# Fitting an antibody to thyroglobulin

A tyrosine sits on a strand of our target, a type-1 domain of human thyroglobulin, in a site shared with two phenylalanines and several charged residues. All structures and binding effects here are computed rather than measured.

Target: PTDCEKQRARMQSLMGSQPAGSTLFVPACTSEGHFLPVQCFNSECYCVDAEGQAIPGTRSAIGKPKKC

Starting antibody Fv: VH: EVQLLESGGGLVQPGGSLRLSCAASGFEIIYNRQSWVRQAPGKGLEWVSSINLYTEKEYYADSVKGRFTISRDNSKNTLYLQMNSLRAEDTAVYYCARGSLYNMFDYGPLDVWGQGTTVTVSS VL: QAVLTQPASLSASPGASASLTCTLRSGIKVDDYYIYWYQQKPGSPPQYLLRYDSDSDKQQGSGVPSRFSGSKDASANAGILLISGLQSEDEADYYCMIHHRRVAVFGGGTKLTVL

Predicted structure:
């Protein structure tokens, strides 16, 4: 599995052991297993690099199309 | 009660080795980011090493790369720092610190600290 | 150039306010970072005080009095810790921190003396 797939599985597992309504972030992966270039959480979106880390200065509100 | 307790410090000669332990209680370390931070006598705080919650990748300060190894044993709820090829500049109080769960865009504060364990490297 | 720069010392009178600065190096901008603040008293480990990104995205540490607050000065590229109503117990070392390139980076610390 790719790094994105491993992180996603780990966070899904941790979320499954949390109370309902937990606010853990679960990364989104492409069908090829790479990080989606835009990741969103708690009504905000960011561009991420190839390792899934947010790129400073790219925060935007959810609901606006975002190109990275 | 959430606590961290460091141990394993001591006096060692240059070139020697020590292994530090950080026993956690009141939470499970698999759900939190774990870090080592040191403070040389009379100096400021210096981050040493951490394990990323999301990737489980290990990160090291340039000053310790190749010499120190961070690890954890989830069954013992304990974080470790193996320190090899110790130098005089490694003399410091070593703190274990917990990062709270947070999103991937911000790793959060170091919100729980142990009392520290002292490492002295001298001839 | 250090990633974060703090003045080495600062003095202020009881009851006054102290404004502690944490300046980011050129090439990175304070508006892109959460700024974390820690207090350390002699012989004790650091304690988390607060973090600040904006007035709508900030967090006070557990048990930390409201007289401690954070802000940013974008023109100075700096995070600011404001301590109002200074008390003798506020005499301590104060460190700022950011997460930069996936790791924690601390400033050099400011020794606050309350005279």
């Amino acid at each position: 599995p790719t790094d994105c797939e491993k992180q996603r599985a780990r966070m899904q597992s941790l979320m499954g052991s949390q109370p309902a309504g937990s606010t853990l972030f679960v990364p989104a992966c492409t069908s090829e297993g790479h990080f989606l270039p835009v990741q969103c959480f708690n009504s905000e979106c960011y561009c991420v690099d190839a390792e899934g880390q947010a790129i400073p200065g790219t925060r935007s509100a959810i609901g606006k199309p975002k190109k990275c | 009660e959430v606590q961290l307790l460091e141990s394993g410090g001591g006096l060692v000669q240059p070139g020697g080795s020590l292994r530090l332990s950080c026993a956690a209680s009141g939470f499970e370390i698999i759900y939190n980011r774990q870090s080592w931070v040191r403070q040389a006598p009379g100096k400021g705080l210096e981050w040493v090493s951490s394990i990323n919650l999301y990737t489980e990748k290990e990160y090291y300060a340039d000053s310790v790369k190749g010499r120190f190894t961070i690890s954890r044993d989830n069954s013992k709820n304990t974080l470790y720092l193996q320190m090899n090829s110790l130098r005089a500049e490694d003399t410091a109080v070593y703190y274990c610190a917990r990062g709270s769960l947070y999103n991937m865009f911000d790793y959060g504060p170091l919100d729980v600290w142990g009392q520290g364990t002292t490492v002295t490297v001298s001839s | 150039q250090a990633v974060l720069t703090q003045p080495a010392s600062l003095s202020a009178s009881p009851g006054a306010s102290a404004s502690l600065t944490c300046t980011l190096r050129s090439g990175i901008k304070v508006d892109d970072y959460y700024i974390y603040w820690y207090q350390q008293k002699p012989g004790s480990p650091p304690q988390y005080l607060l973090r600040y990104d904006s007035d709508s995205d900030k967090q006070q540490g557990s048990g930390v009095p409201s007289r401690f607050s954070g802000s940013k000065d974008a023109s100075a590229n700096a995070g600011i810790l404001l301590i109002s109503g200074l008390q003798s117990e506020d005499e301590a070392d104060y460190y700022c921190m950011i997460h930069h390139r996936r790791v924690a980076v601390f400033g050099g610390g400011t020794k606050l003396t309350v005279l």

Numbering is sequential along each chain. Antibody residues are marked heavy or light, and unmarked residues are the target's. Each variant is built on and compared with the incumbent, the best design so far.

## Variant 1

The starting design has no reliable pose from which to read contacts. How do heavy M104R in CDR-H3 and light D53Y in CDR-L2 affect binding strength?

Predicted strength increases slightly, and both substitutions are kept. Heavy Arg104 lies against Phe25 and Phe41, and light Tyr53 against Arg59. Either could be helping to settle the complex.

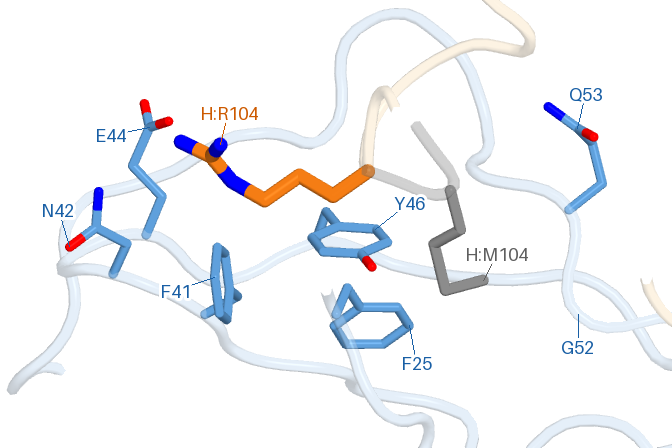
Heavy M104R near Phe25, Phe41 and Tyr46, with the old side chain gray, the new orange and target residues blue. These views use one predicted model apiece and draw its polar contacts as dashes; some don't hold up in repeat predictions, and the text doesn't count them.

## Variant 2

Heavy Leu101 in CDR-H3 touches Leu24. What does heavy L101V mean for target engagement?

Probably no predicted change, so the incumbent stays. The valine meets Met11 as the pose shifts, and contacts with Arg10 pass from CDR-H2 to CDR-H1, apparently an even trade.

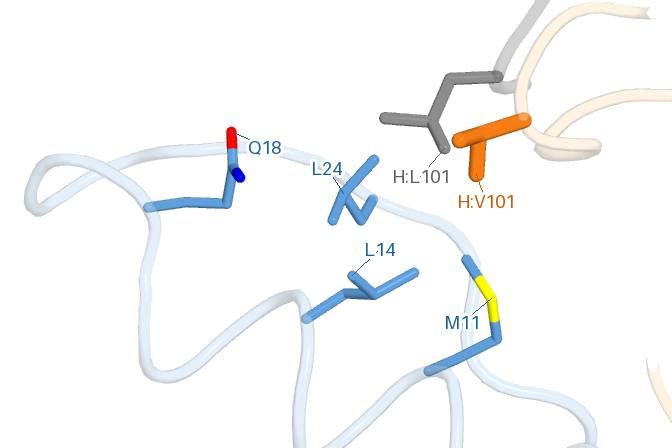
Heavy L101V with Met11, Leu14 and Leu24.

## Variant 3

Heavy Leu53 in CDR-H2 hydrogen-bonds to Arg10 through its backbone, while heavy Phe105 in CDR-H3 contacts Glu44, Tyr46 and Arg59. With heavy L53V and F105I, is binding predicted to drop?

No, it is predicted to stay level, and neither is kept. In a shifted pose, the valine has no lasting contact and the isoleucine meets Phe41 and Tyr46. New contacts with Arg10 may offset those lost.

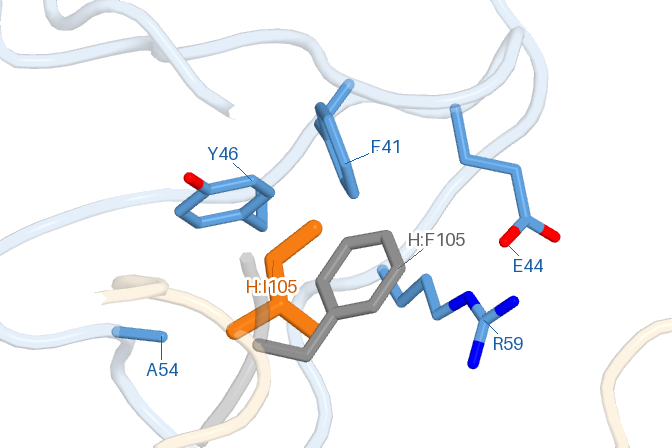
Heavy F105I with Phe41, Tyr46 and Arg59.

## Variant 4

Heavy Tyr54 in CDR-H2 rests on the helix residues Gln7 and Met11. Does heavy Y54L help or hurt?

It helps predicted binding and joins the incumbent. The pose adjusts, placing leucine against Gln7 and Arg10. A smaller aliphatic side chain may fit this helix more comfortably.

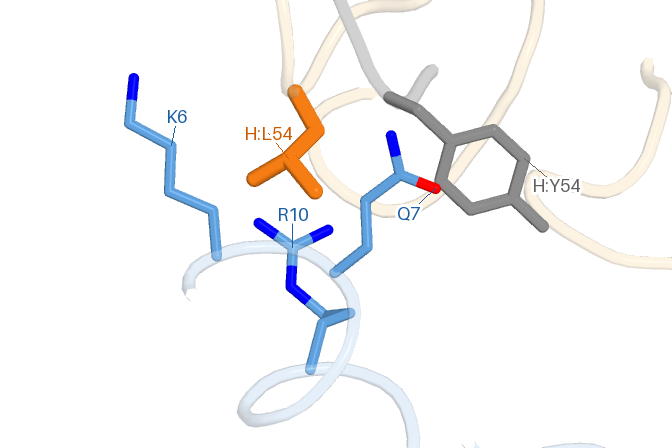
Heavy Y54L beside Lys6, Gln7 and Arg10, with the old binder overlaid on the new pose.

## Variant 5

Heavy Phe105 now touches Tyr46 and Arg59. What is the impact of heavy F105I alone?

Computed binding strength is unaffected, and phenylalanine stays. Isoleucine reaches the same partners, suggesting that this packing does not require a ring.

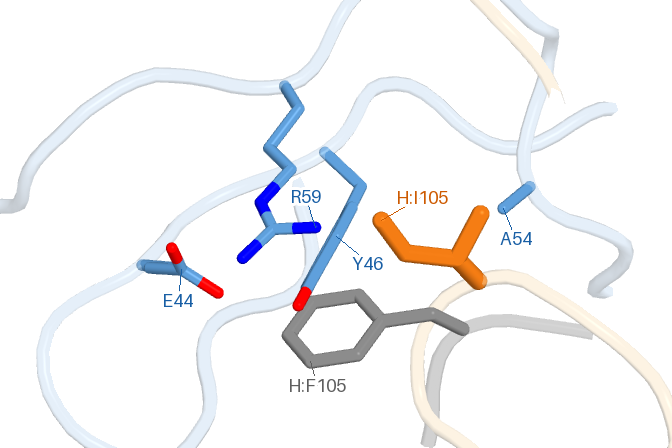
Heavy F105I with Glu44, Tyr46 and Arg59.

## Variant 6

Neither heavy Asn103 in CDR-H3 nor light Arg101 in CDR-L3 holds a steady target contact. What follows for engagement from heavy N103P with light R101N?

Stronger engagement is predicted, and both carry forward. The proline only grazes Phe25 and the new asparagine has no steady partner, though neighboring light Arg102 gains Gln53. Direct contacts explain little. Proline may stiffen the loop, but the two effects cannot be separated.

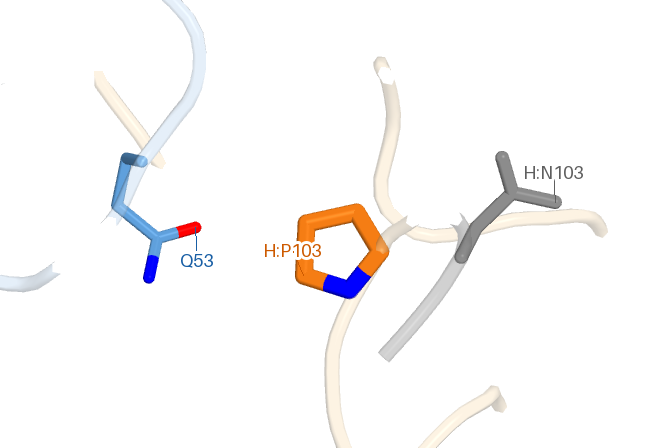
Heavy N103P with Gln53.

## Variant 7

Heavy Arg104 leans on Phe25 and Phe41. Would heavy R104F lower binding?

Yes, a slight drop is predicted, so arginine remains. The ring reaches Phe25, Gln39, Tyr46 and Val48, but heavy Phe105 loses Arg59, and light Arg102 loses packing against Glu51 and Gln53. Accommodating the ring may disturb these other contacts.

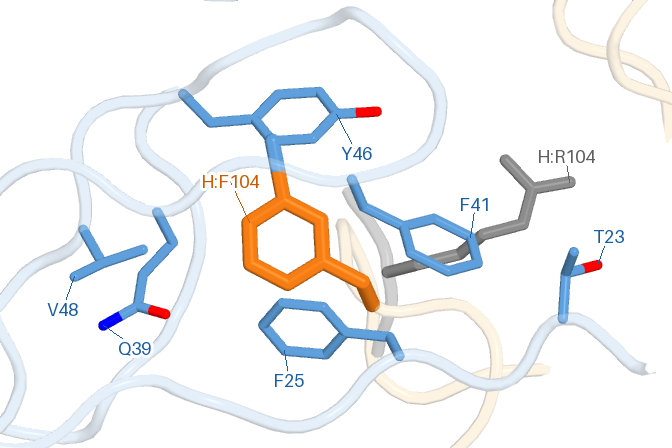
Heavy R104F among Phe25, Gln39, Tyr46 and Val48.

## Variant 8

Heavy Phe105 sits among Phe41, Glu44, Tyr46 and Arg59. Is heavy F105Y a help or a hindrance?

Neither, by prediction, and the incumbent stands. Tyrosine retains Tyr46 and Arg59 and bonds backbone to backbone with Ala54. Heavy Tyr107 loses its hydrogen bond to Gln53, perhaps cancelling the gain.

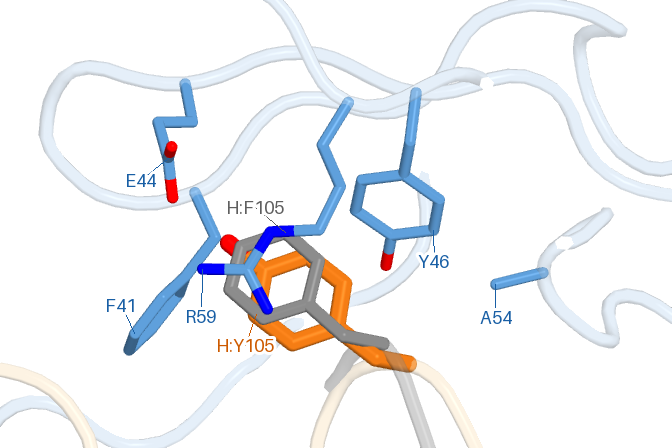
Heavy F105Y with Tyr46, Ala54 and Arg59.

## Variant 9

Heavy Tyr31 in CDR-H1 contacts Arg10, and heavy Tyr102 in CDR-H3 contacts Gln7. How does binding respond to heavy Y31L with Y102T?

Modelled strength decreases, and both are discarded. Leucine still touches Arg10, threonine moves to Met11 and Leu24, and heavy Leu54 loses Lys6. Either ring may cover the helix better than its replacement.

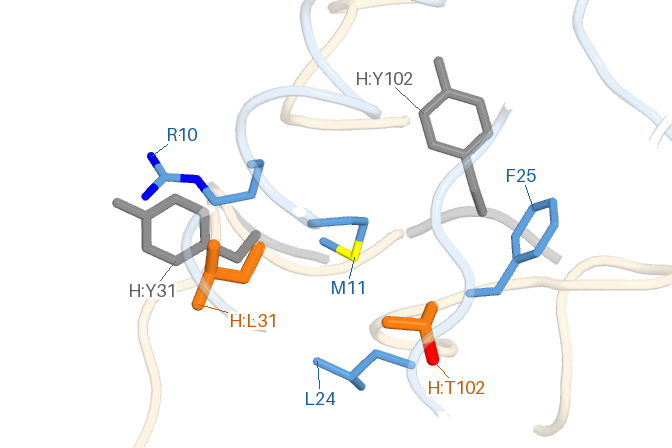
Heavy Y31L and Y102T near Arg10, Met11 and Leu24, with the old binder overlaid on the new pose.

## Variant 10

Heavy Tyr59 in CDR-H2 hydrogen-bonds to Glu51. What consequence has heavy Y59R for engagement?

Little change is expected, so tyrosine stays. Arginine forms a salt bridge with Glu51, while heavy Lys57 switches from Asp3 to Glu51. The rearranged charge pairs seem to bring no net benefit.

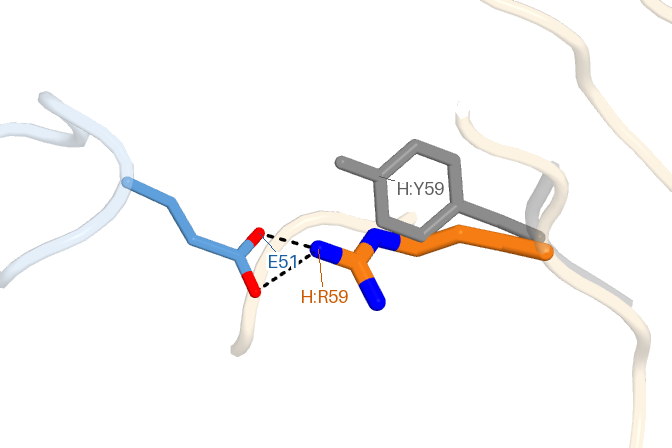
Heavy Y59R with Glu51.

## Variant 11

Heavy Tyr102 touches Gln7, while light Arg102 in CDR-L3 forms salt bridges with Asp49 and Glu51 and contacts Gln53. Given heavy Y102T and light R102K, does binding fall?

Yes, it is predicted to fall, and neither is adopted. Threonine meets Met11. Lysine keeps the Asp49 bridge but loses the Glu51 bridge and the Gln53 contact. Arginine's broader charged group may span the acids better, although heavy Y102T could also explain the decline.

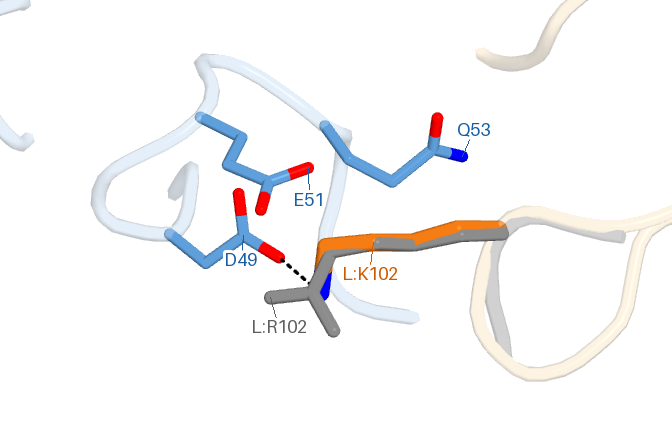
Light R102K with Asp49, Glu51 and Gln53.

## Variant 12

Heavy Arg104 and Phe105 together cover Phe25, Phe41, Glu44, Tyr46 and Arg59. Do heavy R104M and F105D help or hurt?

They hurt predicted binding greatly, and the incumbent holds. No dependable pose emerges. Aspartate plausibly suffers beside aromatic rings and the negative Glu44, but methionine's share is unresolved.

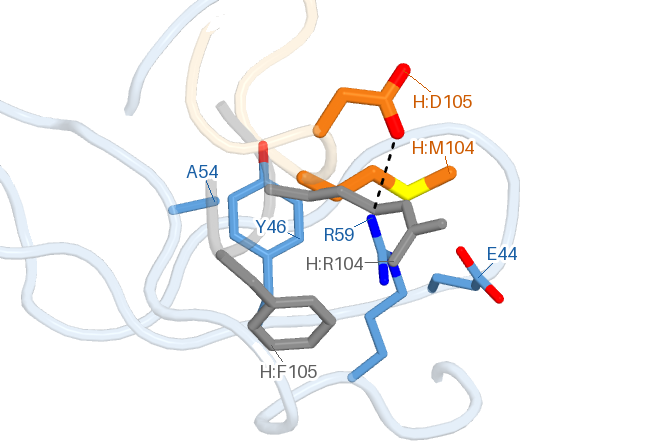
Heavy R104M and F105D with Glu44, Tyr46 and Arg59, the old binder overlaid on the new pose.

## Variant 13

Heavy Tyr31 lies against Arg10, and heavy Arg104 against Phe25 and Phe41. What do heavy Y31L and R104P do to binding strength?

Predicted strength decreases, so the pair is set aside. Leucine keeps Arg10 and adds a backbone hydrogen bond to it. Proline meets Phe41 and Tyr46 and makes a backbone bond with Ala54. Lost packing by light Arg102 and the broken bridge from heavy Lys57 to Asp3 may outweigh these gains.

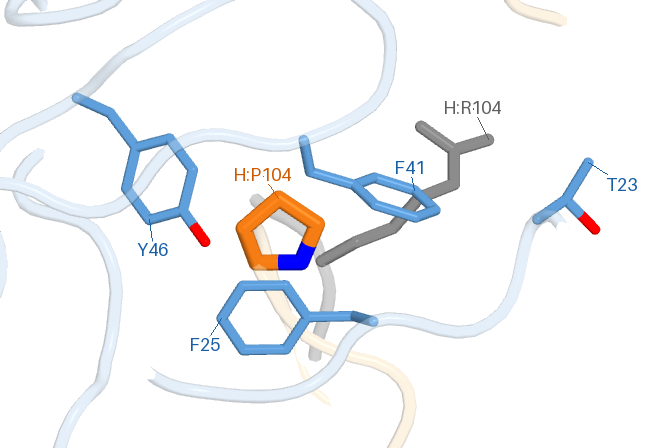
Heavy R104P with Phe25, Phe41 and Tyr46.

## Variant 14

Heavy Lys57 in CDR-H2 pairs with Asp3, and heavy Phe105 contacts Phe41, Glu44, Tyr46 and Arg59. How does engagement fare with heavy K57R and F105Y?

It is predicted to stay about the same, and neither is retained. Arginine bridges Asp3 and Glu51, while tyrosine adds hydrogen bonds to Glu44, Gln53 and the Phe41 backbone. These polar contacts may only repay the cost of shedding water.

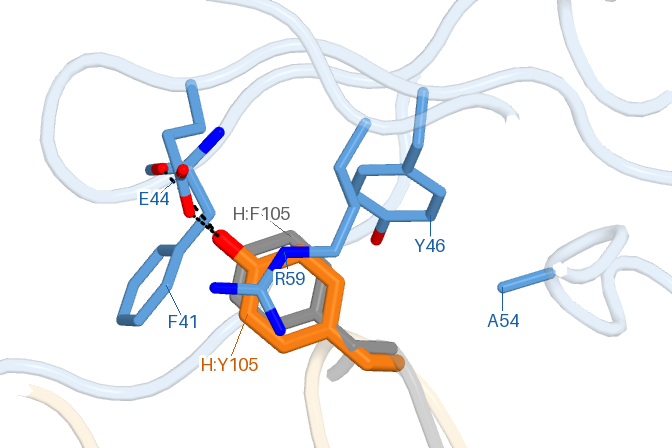
Heavy F105Y with Phe41, Glu44 and Tyr46.

## Variant 15

Heavy Arg104 touches Phe25 and Phe41. With heavy R104P alone, is binding predicted to drop?

No, it is predicted to rise, and proline is kept. It contacts both phenylalanines plus Tyr46, while heavy Tyr102 gains Phe25 and a hydrogen bond to the Gly52 backbone. The compact ring probably suits this aromatic patch and may steady the loop. The comparison implicates heavy Y31L in variant 13's decline.

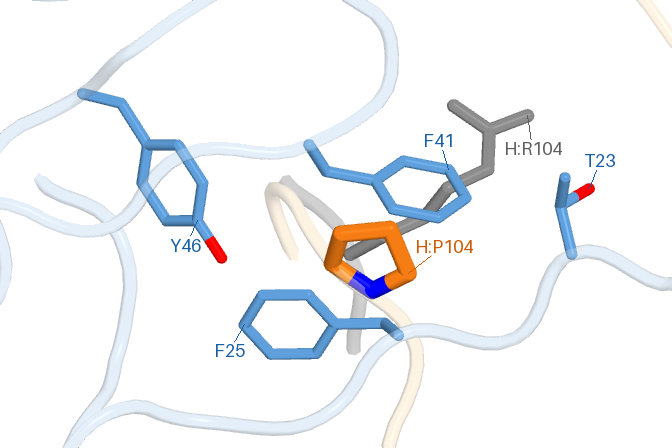
Heavy R104P among Phe25, Phe41 and Tyr46.

## What the target asks of a binder

Variant 15 is the best overall, carrying heavy Y54L, N103P and M104P with light D53Y and R101N. Its predicted binding is far better than the starting design's, with moderate confidence in the interface.

Final design: VH: EVQLLESGGGLVQPGGSLRLSCAASGFEIIYNRQSWVRQAPGKGLEWVSSINLLTEKEYYADSVKGRFTISRDNSKNTLYLQMNSLRAEDTAVYYCARGSLYPPFDYGPLDVWGQGTTVTVSS VL: QAVLTQPASLSASPGASASLTCTLRSGIKVDDYYIYWYQQKPGSPPQYLLRYYSDSDKQQGSGVPSRFSGSKDASANAGILLISGLQSEDEADYYCMIHHNRVAVFGGGTKLTVL

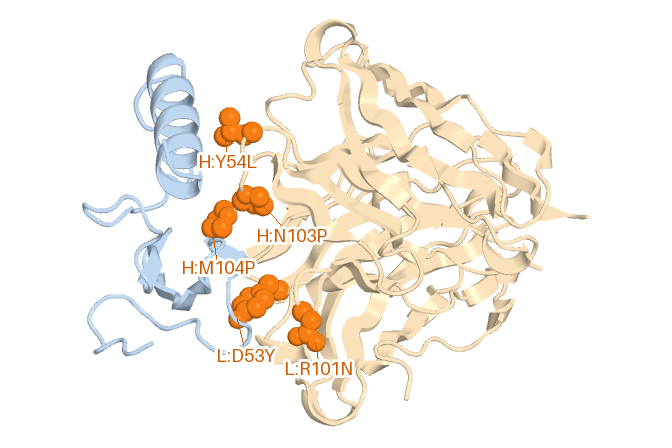
The final complex, with the target pale blue, the binder pale orange and side chains changed from the start as orange spheres.

On the aromatic patch of Phe25, Phe41 and Tyr46, the predictions favor proline at heavy 104 beside a sizeable hydrophobic residue at heavy 105, where phenylalanine, isoleucine and tyrosine perform similarly. Along the helix, they favor leucine at heavy 54 and retaining tyrosine at heavy 31 and probably heavy 102.

Around these, heavy Lys57 and light Arg102 pair with target acids, heavy Tyr59 and Tyr107 hydrogen-bond to Glu51 and Gln53, and light Tyr34, Tyr53 and Asp57 surround Arg59. Heavy Pro103 and light Asn101 are favored as a pair despite scant contact.

The predictions lean slightly against phenylalanine at heavy 104. From paired substitutions only, they also discourage aspartate at heavy 105 and lysine at light 102. Extra hydrogen bonds or salt bridges alone do not reliably improve predicted binding.